# A nanobody against the DUF3606 protein of Luteibacter anthropi

A tyrosine on one of the helices is the landmark of this site on the DUF3606 domain-containing protein from Luteibacter anthropi. Beside it runs a loop from the target's N-terminal region, and the binder, a 126-residue nanobody, reaches both. All structures and binding outcomes here are computational predictions, with no assay behind them.

Target sequence: MNVVGINTTDLSKIRIDINQATDLRYWMRNLGVTAHELCLAVAAAGDVPTDVRAEIRRRRRMFAPDRA

Starting nanobody: EVQLQASGGGLVQAGGSLRLSCAASGRTFDTNIMAWFRQAPGKEREFVTAILLAISKASYTDSVKGRFTISRDNAKNTVYLEMNSLKPEDTAVYYCATSRYFDSSSYTRPSSYDYWGQGTQVTVSS

Predicted complex (target, then binder):
């Protein structure tokens, strides 16, 4: 049985680490964004997932076709 | 859609151990978090533990910390719950659940999960 080491943490306080490849891929999937979009959102909003999600939503509203 | 199959329940004496399995099939791309909930007779389903799959981070409800361990098999779409030092109050039907989306403010609520397995009965006798 190939069991991966599991880090116990408080998932309510989890942070995004775009410098770890597995984190980058996970959060791209979870948030439905490209790596570029994720990196821009983290640069603008920090590494808290709820803040990053809000920033992604803000950027998408700003560039929506009805507003271009 | 995702199908989940929970197994490994049974009858065990207090202080004993069991290992539950939850196997996922179908659109496993839609599985980003997997969780175990349990429901004792006459009670609401309650959160036990969850794992964020690809990054292997997990959280536990306080009453099981140090006794239960969630893990995953990288070669399979399977999550395990190893239960040690079992107590009669752990008696419940255990359900596995999964979602494509993780939300740090709501992951302990059953309503946050899109796919549910059939329950597996765990009975701990004194």
């Amino acid at each position: 049985m190939n069991v991966v080491g599991i880090n116990t943490t408080d998932l309510s306080k989890i942070r995004i680490d775009i410098n770890q490849a597995t984190d980058l891929r996970y959060w791209m999937r979870n948030l439905g964004v490209t790596a570029h979009e994720l990196c821009l959102a983290v640069a603008a909003a920090g590494d808290v997932p709820t803040d990053v999600r809000a920033e992604i939503r803000r950027r998408r509203r700003m560039f929506a076709p009805d507003r271009a | 859609e995702v199908q989940l199959q929970a197994s490994g329940g049974g009858l065990v004496q207090a202080g004993g151990s069991l290992r539950l399995s939850c196997a996922a099939s179908g659109r496993t791309f839609d599985t980003n978090i997997m969780a175990w909930f349990r429901q004792a007779p006459g009670k609401e389903r309650e959160f036990v533990t969850a794992i964020l799959l690809a990054i292997s981070k997990a959280s536990y409800t306080d009453s099981v910390k140090g006794r239960f361990t969630i893990s995953r098999d990288n070669a399979k779409n399977t999550v395990y719950l190893e239960m040690n030092s079992l107590k009669p109050e752990d008696t419940a039907v255990y359900y596995c659940a999964t979602s494509r989306y993780f939300d740090s403010s709501s992951y302990t609520r059953p309503s946050s999960y899109d796919y549910w397995g059939q329950g597996t009965q765990v009975t701990v006798s004194s």

Numbering is sequential along each chain and follows no antibody scheme. Replacements are always in the binder, and each mutant is built on and compared with the working design, the best one so far.

## Tyr26 and the neighboring target loop

The first mutant carries Asn32→Asp in CDR1, where the asparagine packs against and hydrogen-bonds with the target's Tyr26 and Arg29. Introduced into the binder, it gives a predicted affinity that is greatly improved, and it becomes the working design. The aspartate packs on Tyr26 and hydrogen-bonds to it, while both it and binder Phe29 let go of Arg29. Binder Ser59 and Tyr107 gain hydrogen bonds to the backbone of target Thr9 and Ser12, and binder Tyr101 settles against Asn30. No salt bridge to Arg29 appears, so the gain may come from better seating overall.

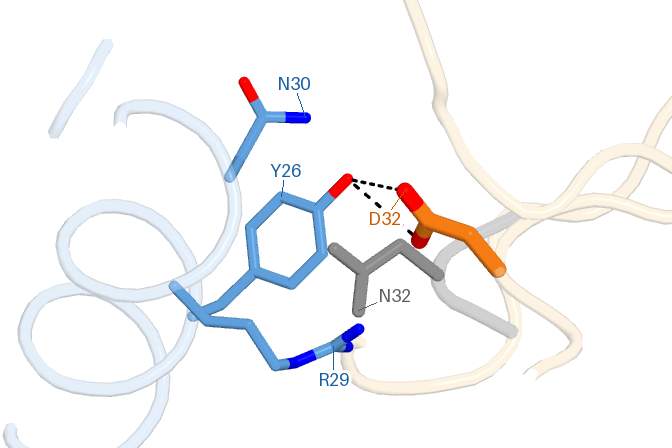
Asn32→Asp with target Tyr26, Arg29 and Asn30; in the close-ups the old side chain is gray, the new one orange and the target's residues blue. Dashes in these pictures mark polar contacts in a single prediction; the text counts only contacts that most of the models share.

The next mutant combines Ala50→Ile, Ala58→Tyr and Tyr107→Asn. Ala50 grazes target Leu11, Ala58 pairs its backbone with target Asn7 and Thr9, and Tyr107 lies on Leu11 and Ser12. I'd call the set a heavy loser for predicted binding. No reliable pose emerges. Crowding in CDR2 or loss of the aromatic ring could each unsettle the grip on the loop.

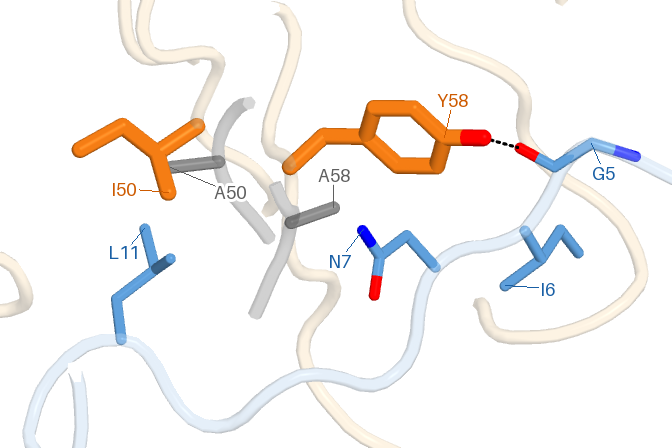
Ala58→Tyr and Ala50→Ile with target Gly5, Ile6, Asn7 and Leu11.

Ser104→Arg lengthens a CDR3 residue that only brushes the target around Ser12, Ile14 and Thr50. Per the model, it probably impairs recognition of the target. The arginine packs on Ser12, Ile14 and Pro49 and hydrogen-bonds to Thr50 and the Ser12 backbone, but binder Tyr107 loses its own bond to that backbone. The added contacts apparently fail to repay that loss and the cost of ordering a long side chain.

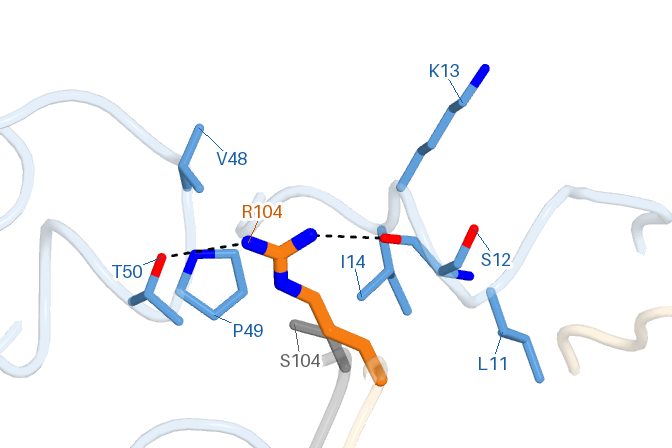
Ser104→Arg with target Ser12, Ile14, Pro49 and Thr50.

Lys57→Tyr, Phe102→Tyr and Ser105→Gln come together. Lys57 rests on target Thr9, Phe102 sits among Leu11, Ile14 and Trp27, and Ser105 just reaches Thr50. The trio is evaluated for its effect on binding, and the computed call is strongly unfavorable. Tyr57 spreads onto Asn7 and Ile14, and Gln105 packs on Thr50. Tyr102 bonds to the Leu11 backbone but leaves Ile14, binder Leu52 comes off Tyr26, and binder Tyr107 trades its Ser12 bond for one to Asp10. A hydroxyl may suit this nonpolar patch poorly, though its effect is not isolated.

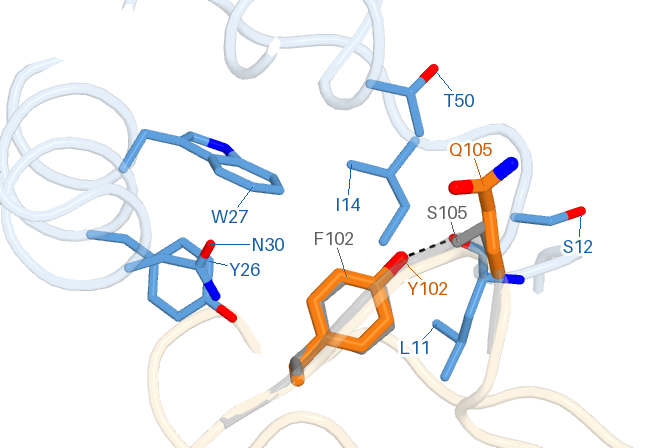
Phe102→Tyr and Ser105→Gln with target Leu11, Ile14, Trp27 and Thr50.

## The helix face and its flanks

Asp32→Tyr, Ile33→Leu and Leu52→Gly alter residues facing the target's Tyr26 and Leu11. Asp32 bonds to the former, Ile33 skims the latter, and Leu52 packs on both. Together they give a predicted affinity that is severely compromised. The mutant has no dependable pose. Glycine plausibly leaves a hole between helix and loop, while tyrosine may be too large for position 32.

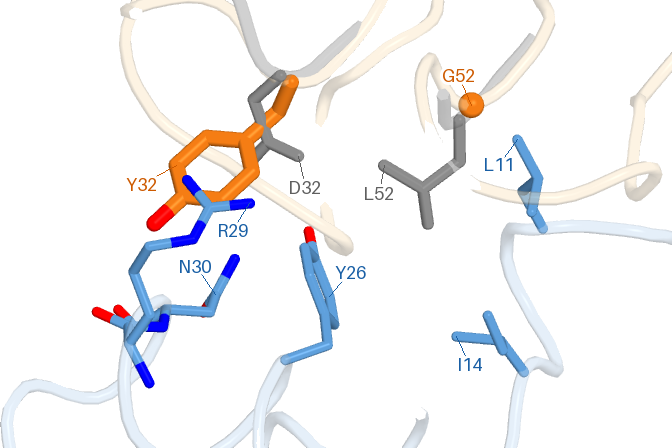
Asp32→Tyr and Leu52→Gly, laid onto the earlier design's pose, with target Leu11, Tyr26 and Asn30.

Another mutant joins Ala54→Gly, Ser56→Gly and Ser104→Asp. Ala54 packs on target Tyr26, Ser56 pairs backbones with Asn7, and Ser104 makes only glancing contact. I'd call this a loser for modelled binding. Asp104 gains Pro49 and a salt bridge to Arg53, but both glycines make only faint contact and the pairing at 56 disappears. Binder Lys57 shifts from Thr9 to Ile14, and binder Tyr107 gains a bond to Asp10. A floppier CDR2 may outweigh the new charge pair.

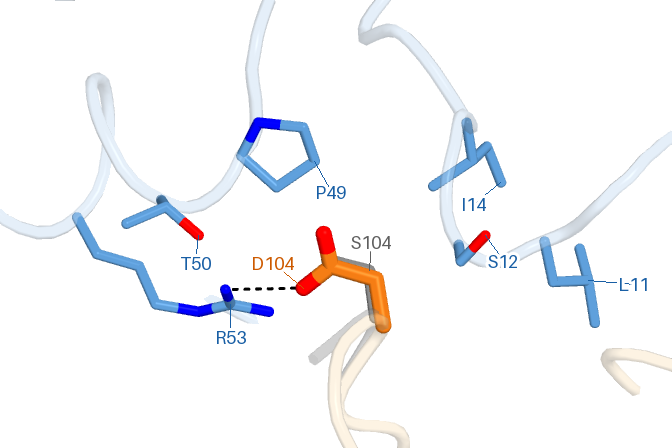
Ser104→Asp with target Pro49, Thr50 and Arg53.

Ser59→Phe, Tyr101→Gly and Asp103→Val replace polar residues. Ser59 bonds to the target's Thr9 backbone and touches Leu11, Tyr101 meets Asn30 and Arg53, and Asp103 forms a salt bridge with Arg53. Per the model, the combination probably impairs recognition severely. No convincing complex forms, perhaps because polar links to the loop and to Arg53 go at once.

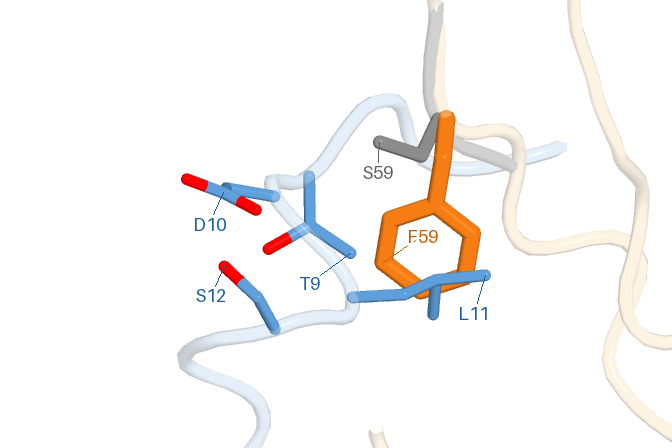
Ser59→Phe, laid onto the earlier design's pose, with target Thr9, Asp10 and Leu11.

Next come Ile55→Leu, Ser56→Asn and Ser105→Leu. Ile55 packs on target Thr22 and Tyr26, Ser56 holds Asn7 through its backbone, and Ser105 is barely in contact with Thr50. On evaluation, the computed call for binding is favorable, and all three enter the working design. Leu55 also reaches Asp23, Asn56 keeps the pairing while packing on Ile6, and Leu105 lies against Thr50. Extra packing with no contacts sacrificed is the likely explanation, though the credit cannot be divided.

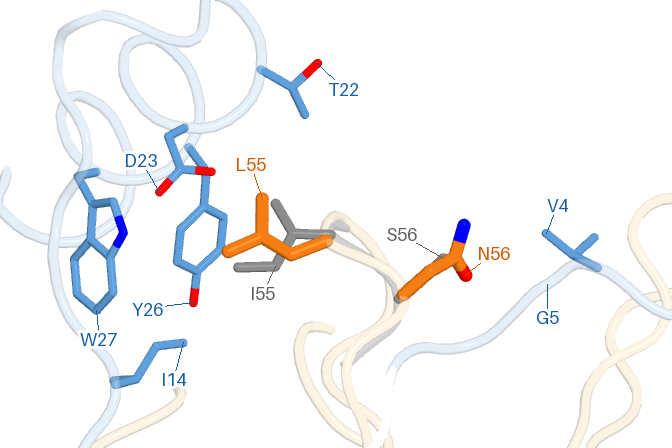
Ile55→Leu and Ser56→Asn with target Gly5, Thr22, Asp23 and Tyr26.

Leu52→Ile is paired with Tyr101→Lys and Ser112→Gly. Leu52 spans target Leu11 and Tyr26, Tyr101 now hydrogen-bonds to Asn30 and Arg53, and Ser112 has no lasting target contact. Introduced into the binder, they give a predicted affinity that is improved, and this mutant becomes the working design. Ile52 keeps both partners, Lys101 packs on Asn30 without the tyrosine's hydrogen bonds, and Gly112 stays clear. Binder Asp32 gains a bond to Asn30, which may help, but the contacts explain the result only partly.

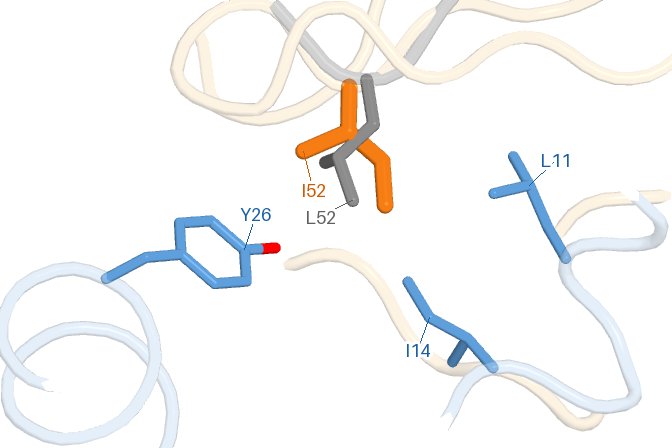
Leu52→Ile with target Leu11, Ile14 and Tyr26.

## Around target Leu11 and Thr22

Ile33→Asn, Ala50→Asp and Tyr107→Asn all act near target Leu11. Ile33 and Ala50 graze it, while Tyr107 packs on it and bonds to the Ser12 backbone. I'd call the combination a major loser for expected binding. It yields no trustworthy pose. Surrounding a leucine with polar groups probably costs both packing and the energy of stripping away their water.

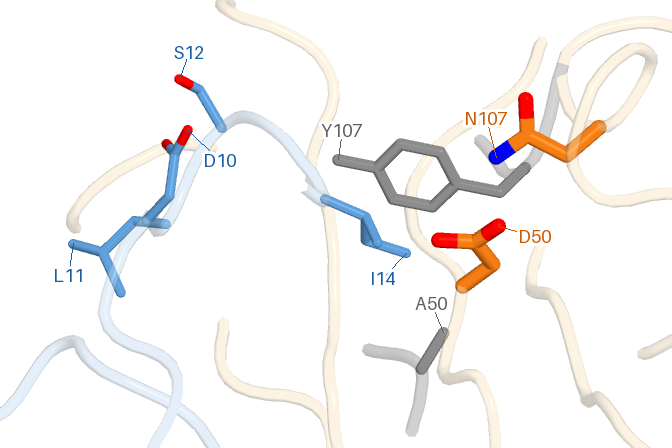
Tyr107→Asn and Ala50→Asp with target Asp10, Leu11 and Ser12.

Leu55→Asn changes a single residue, one that lies across the target's Thr22, Asp23 and Tyr26. Per the model, it probably impairs recognition of the target badly. The asparagine holds no persistent contact. Because it is close to leucine in size, the loss points to nonpolar character as what this helix face needs.

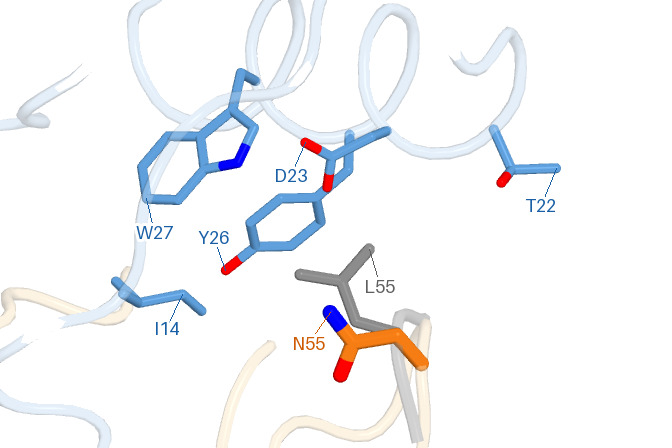
Leu55→Asn with target Thr22, Asp23, Tyr26 and Trp27.

Asn56→Tyr, Phe102→Tyr and Tyr107→His make up another mutant. Asn56 contacts target Ile6 and Asn7, Phe102 packs on Leu11, Ile14 and Trp27, and Tyr107 covers Leu11 and Ser12. The computed call on binding is strongly unfavorable. Tyr56 adds Val4, and Tyr102 again swaps Ile14 packing for a bond to the Leu11 backbone. His107 still packs but loses the Ser12 bond, and binder Ser59 loses its bond to Thr9. The loop seems less firmly held, with no single replacement identifiable as the cause.

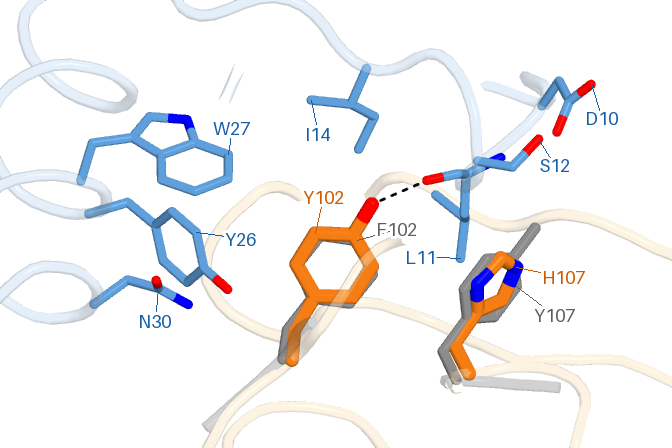
Phe102→Tyr and Tyr107→His with target Leu11, Ser12, Ile14 and Trp27.

Ser59→Lys replaces the small hydroxyl that bonds to the target's Thr9 backbone beside Leu11. It gives a predicted affinity that is compromised. The lysine keeps Leu11 and forms a salt bridge with Asp10, and binder Tyr107 gains a bond to Ser12, but the Thr9 bond is gone. A short link to the backbone appears to be worth more here than a flexible charge pair.

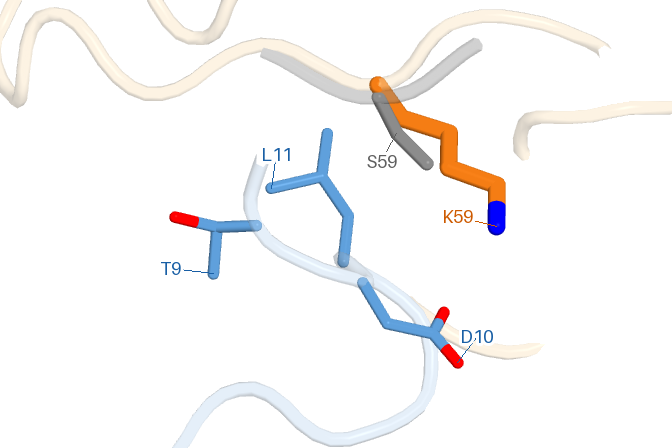
Ser59→Lys with target Thr9, Asp10 and Leu11.

## The Asn30 edge and the periphery

Lys101→Arg exchanges one basic residue for another at a position that packs on target Asn30. I'd call it neutral for predicted binding, and the working design keeps its lysine. Arginine makes the same contact, suggesting that either long side chain serves.

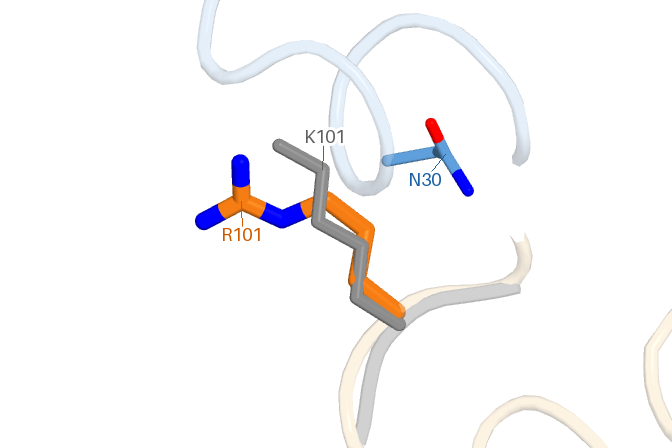
Lys101→Arg with target Asn30.

Leu55→Asp, Asn56→Tyr and Lys101→His are tested together. Leu55 lies on the target helix from Thr22 to Tyr26, Asn56 meets Ile6 and Asn7, and Lys101 leans on Asn30. Per the model, recognition probably suffers greatly. No credible pose is found. Asp55 is the leading suspect, since asparagine alone is poorly tolerated there and a carboxylate would also face target Asp23.

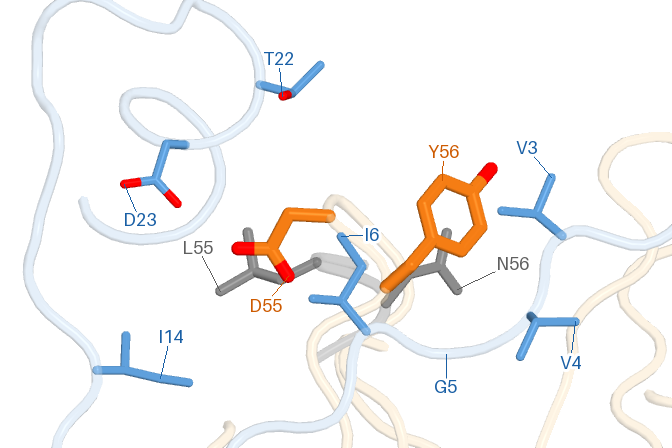
Asn56→Tyr and Leu55→Asp with target Val4, Ile6, Thr22 and Asp23.

Ile51→Ala, Ser59→Leu and Leu105→Met change residues that contact, respectively, the target's Ile6, Thr9 and Leu11, and Thr50. Evaluated for binding, they draw a strongly unfavorable prediction. Ala51 still touches Ile6, Leu59 packs on Thr9, Asp10 and Ile14 without a hydrogen bond, and Met105 leaves Thr50 to brush Arg53. Despite some new contacts elsewhere, binder Asp32 loses Asn30, Ile52 loses Leu11 and Leu55 loses Thr22. The whole interface seems to shift, possibly pushed by the bulk at 59.

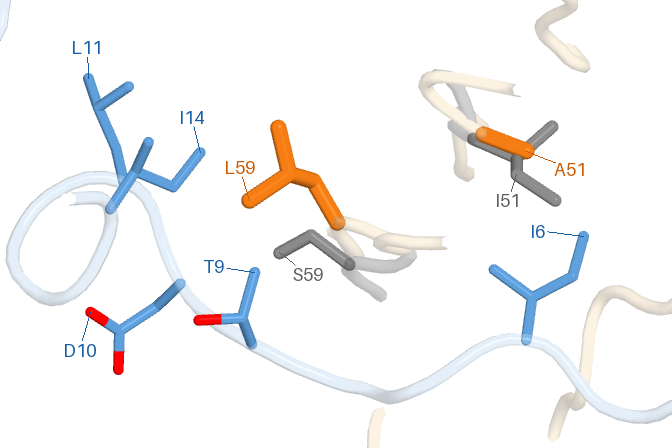
Ser59→Leu and Ile51→Ala with target Ile6, Thr9, Asp10 and Ile14.

Asp30→Glu lengthens a CDR1 residue that has no stable contact with the target. Introduced into the binder, it gives a predicted affinity that is conserved, and it is not carried forward. The glutamate does not engage the target either, which likely explains the indifference.

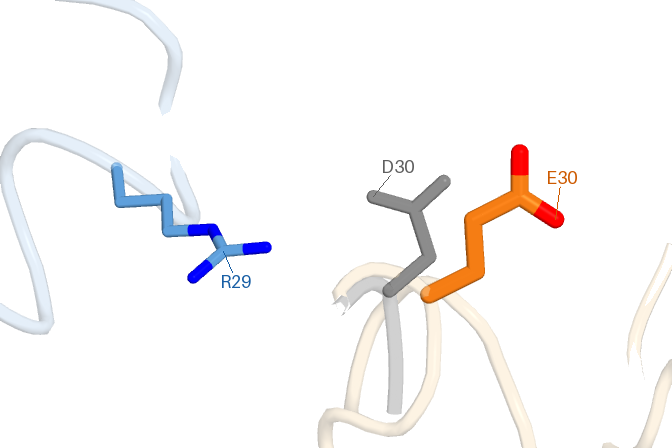
Asp30→Glu with target Arg29.

Ile51→Phe, Lys101→Phe and Asp103→Glu form another set. Ile51 packs on target Ile6, Lys101 packs on Asn30, and Asp103 now only grazes Arg53. I'd call this a severe loser for modelled binding. Each new residue keeps its predecessor's contact, and binder Asn74 picks up target Met1. The contacts do not account for the drop.

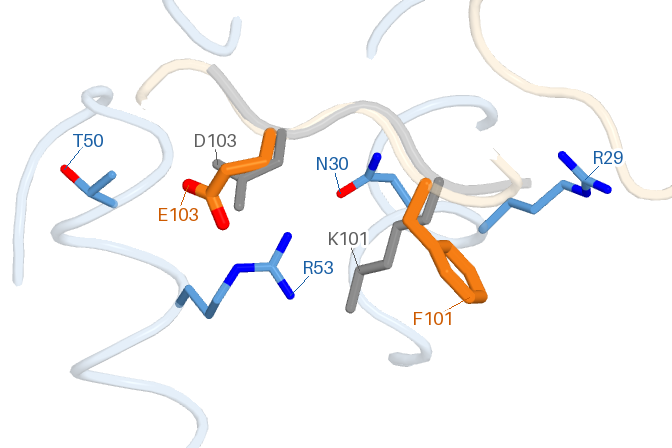
Lys101→Phe and Asp103→Glu with target Asn30 and Arg53.

Ile52→Leu, Ser104→Tyr and Leu105→Val also come as a group. Ile52 bridges target Leu11 and Tyr26, Ser104 lightly touches Leu11, Ser12 and Thr50, and Leu105 packs on Thr50. Per the model, they probably impair recognition of the target. Leu52 keeps both partners and Tyr104 packs on Ser12, Ile14, Pro49 and Thr50, but Val105 falls out of contact. Binder Lys101 gains a bond to the Asn30 backbone as Asp32 loses its bond to that residue. As with arginine, more contact at 104 brings no net benefit, though the other replacements may contribute.

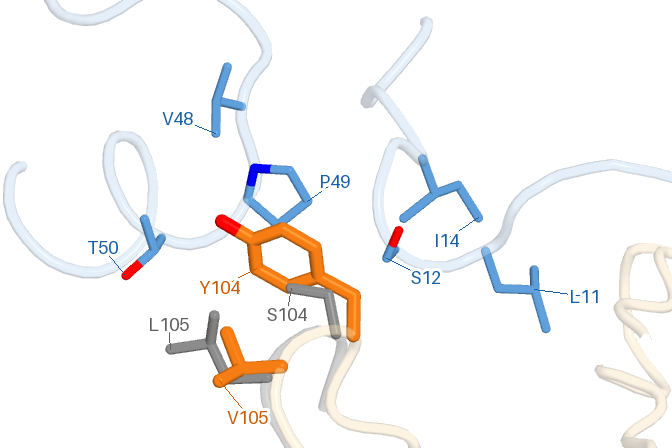
Ser104→Tyr and Leu105→Val with target Ser12, Ile14, Pro49 and Thr50.

## The complete interface

The best design carries Asn32→Asp, Leu52→Ile, Ile55→Leu, Ser56→Asn, Tyr101→Lys, Ser105→Leu and Ser112→Gly. It is predicted to bind far better than the starting nanobody, and its interface is modelled with confidence.

Final nanobody: EVQLQASGGGLVQAGGSLRLSCAASGRTFDTDIMAWFRQAPGKEREFVTAIILALNKASYTDSVKGRFTISRDNAKNTVYLEMNSLKPEDTAVYYCATSRKFDSLSYTRPSGYDYWGQGTQVTVSS

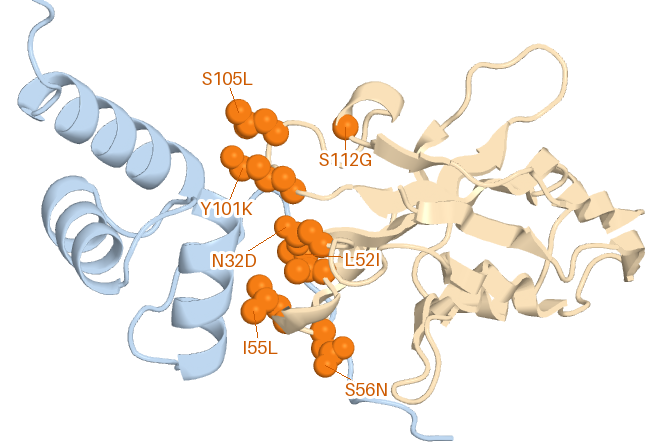
The whole final complex, with the target pale blue, the binder pale orange and the side chains that differ from the start as orange spheres.

On the target's helix, the predictions favor nonpolar cover for Tyr26 from binder Ile52, Ala54 and Leu55, with Asp32 hydrogen-bonding to Tyr26 and Asn30. Aspartate at 32 and a nonpolar side chain at 55 have the firmest support, each from a single replacement. Lysine and arginine serve about equally at binder position 101.

Along the target's loop, they favor backbone pairing through binder positions 56 and 58, a small serine at 59 bonding to Thr9, and Tyr107 bonding to Ser12. Binder Phe102 packs among Leu11, Ile14 and Trp27, and Leu105 reaches Thr50, although the evidence for these and for Tyr107 comes from combined replacements.

The predictions argue against polar residues at binder position 55 and larger side chains at 59 or 104. More tentatively, they disfavor tyrosine at 102, glycines in CDR2 and added polarity around target Leu11. New salt bridges at the rim are not predicted to compensate for lost hydrogen bonds to the target's loop backbone.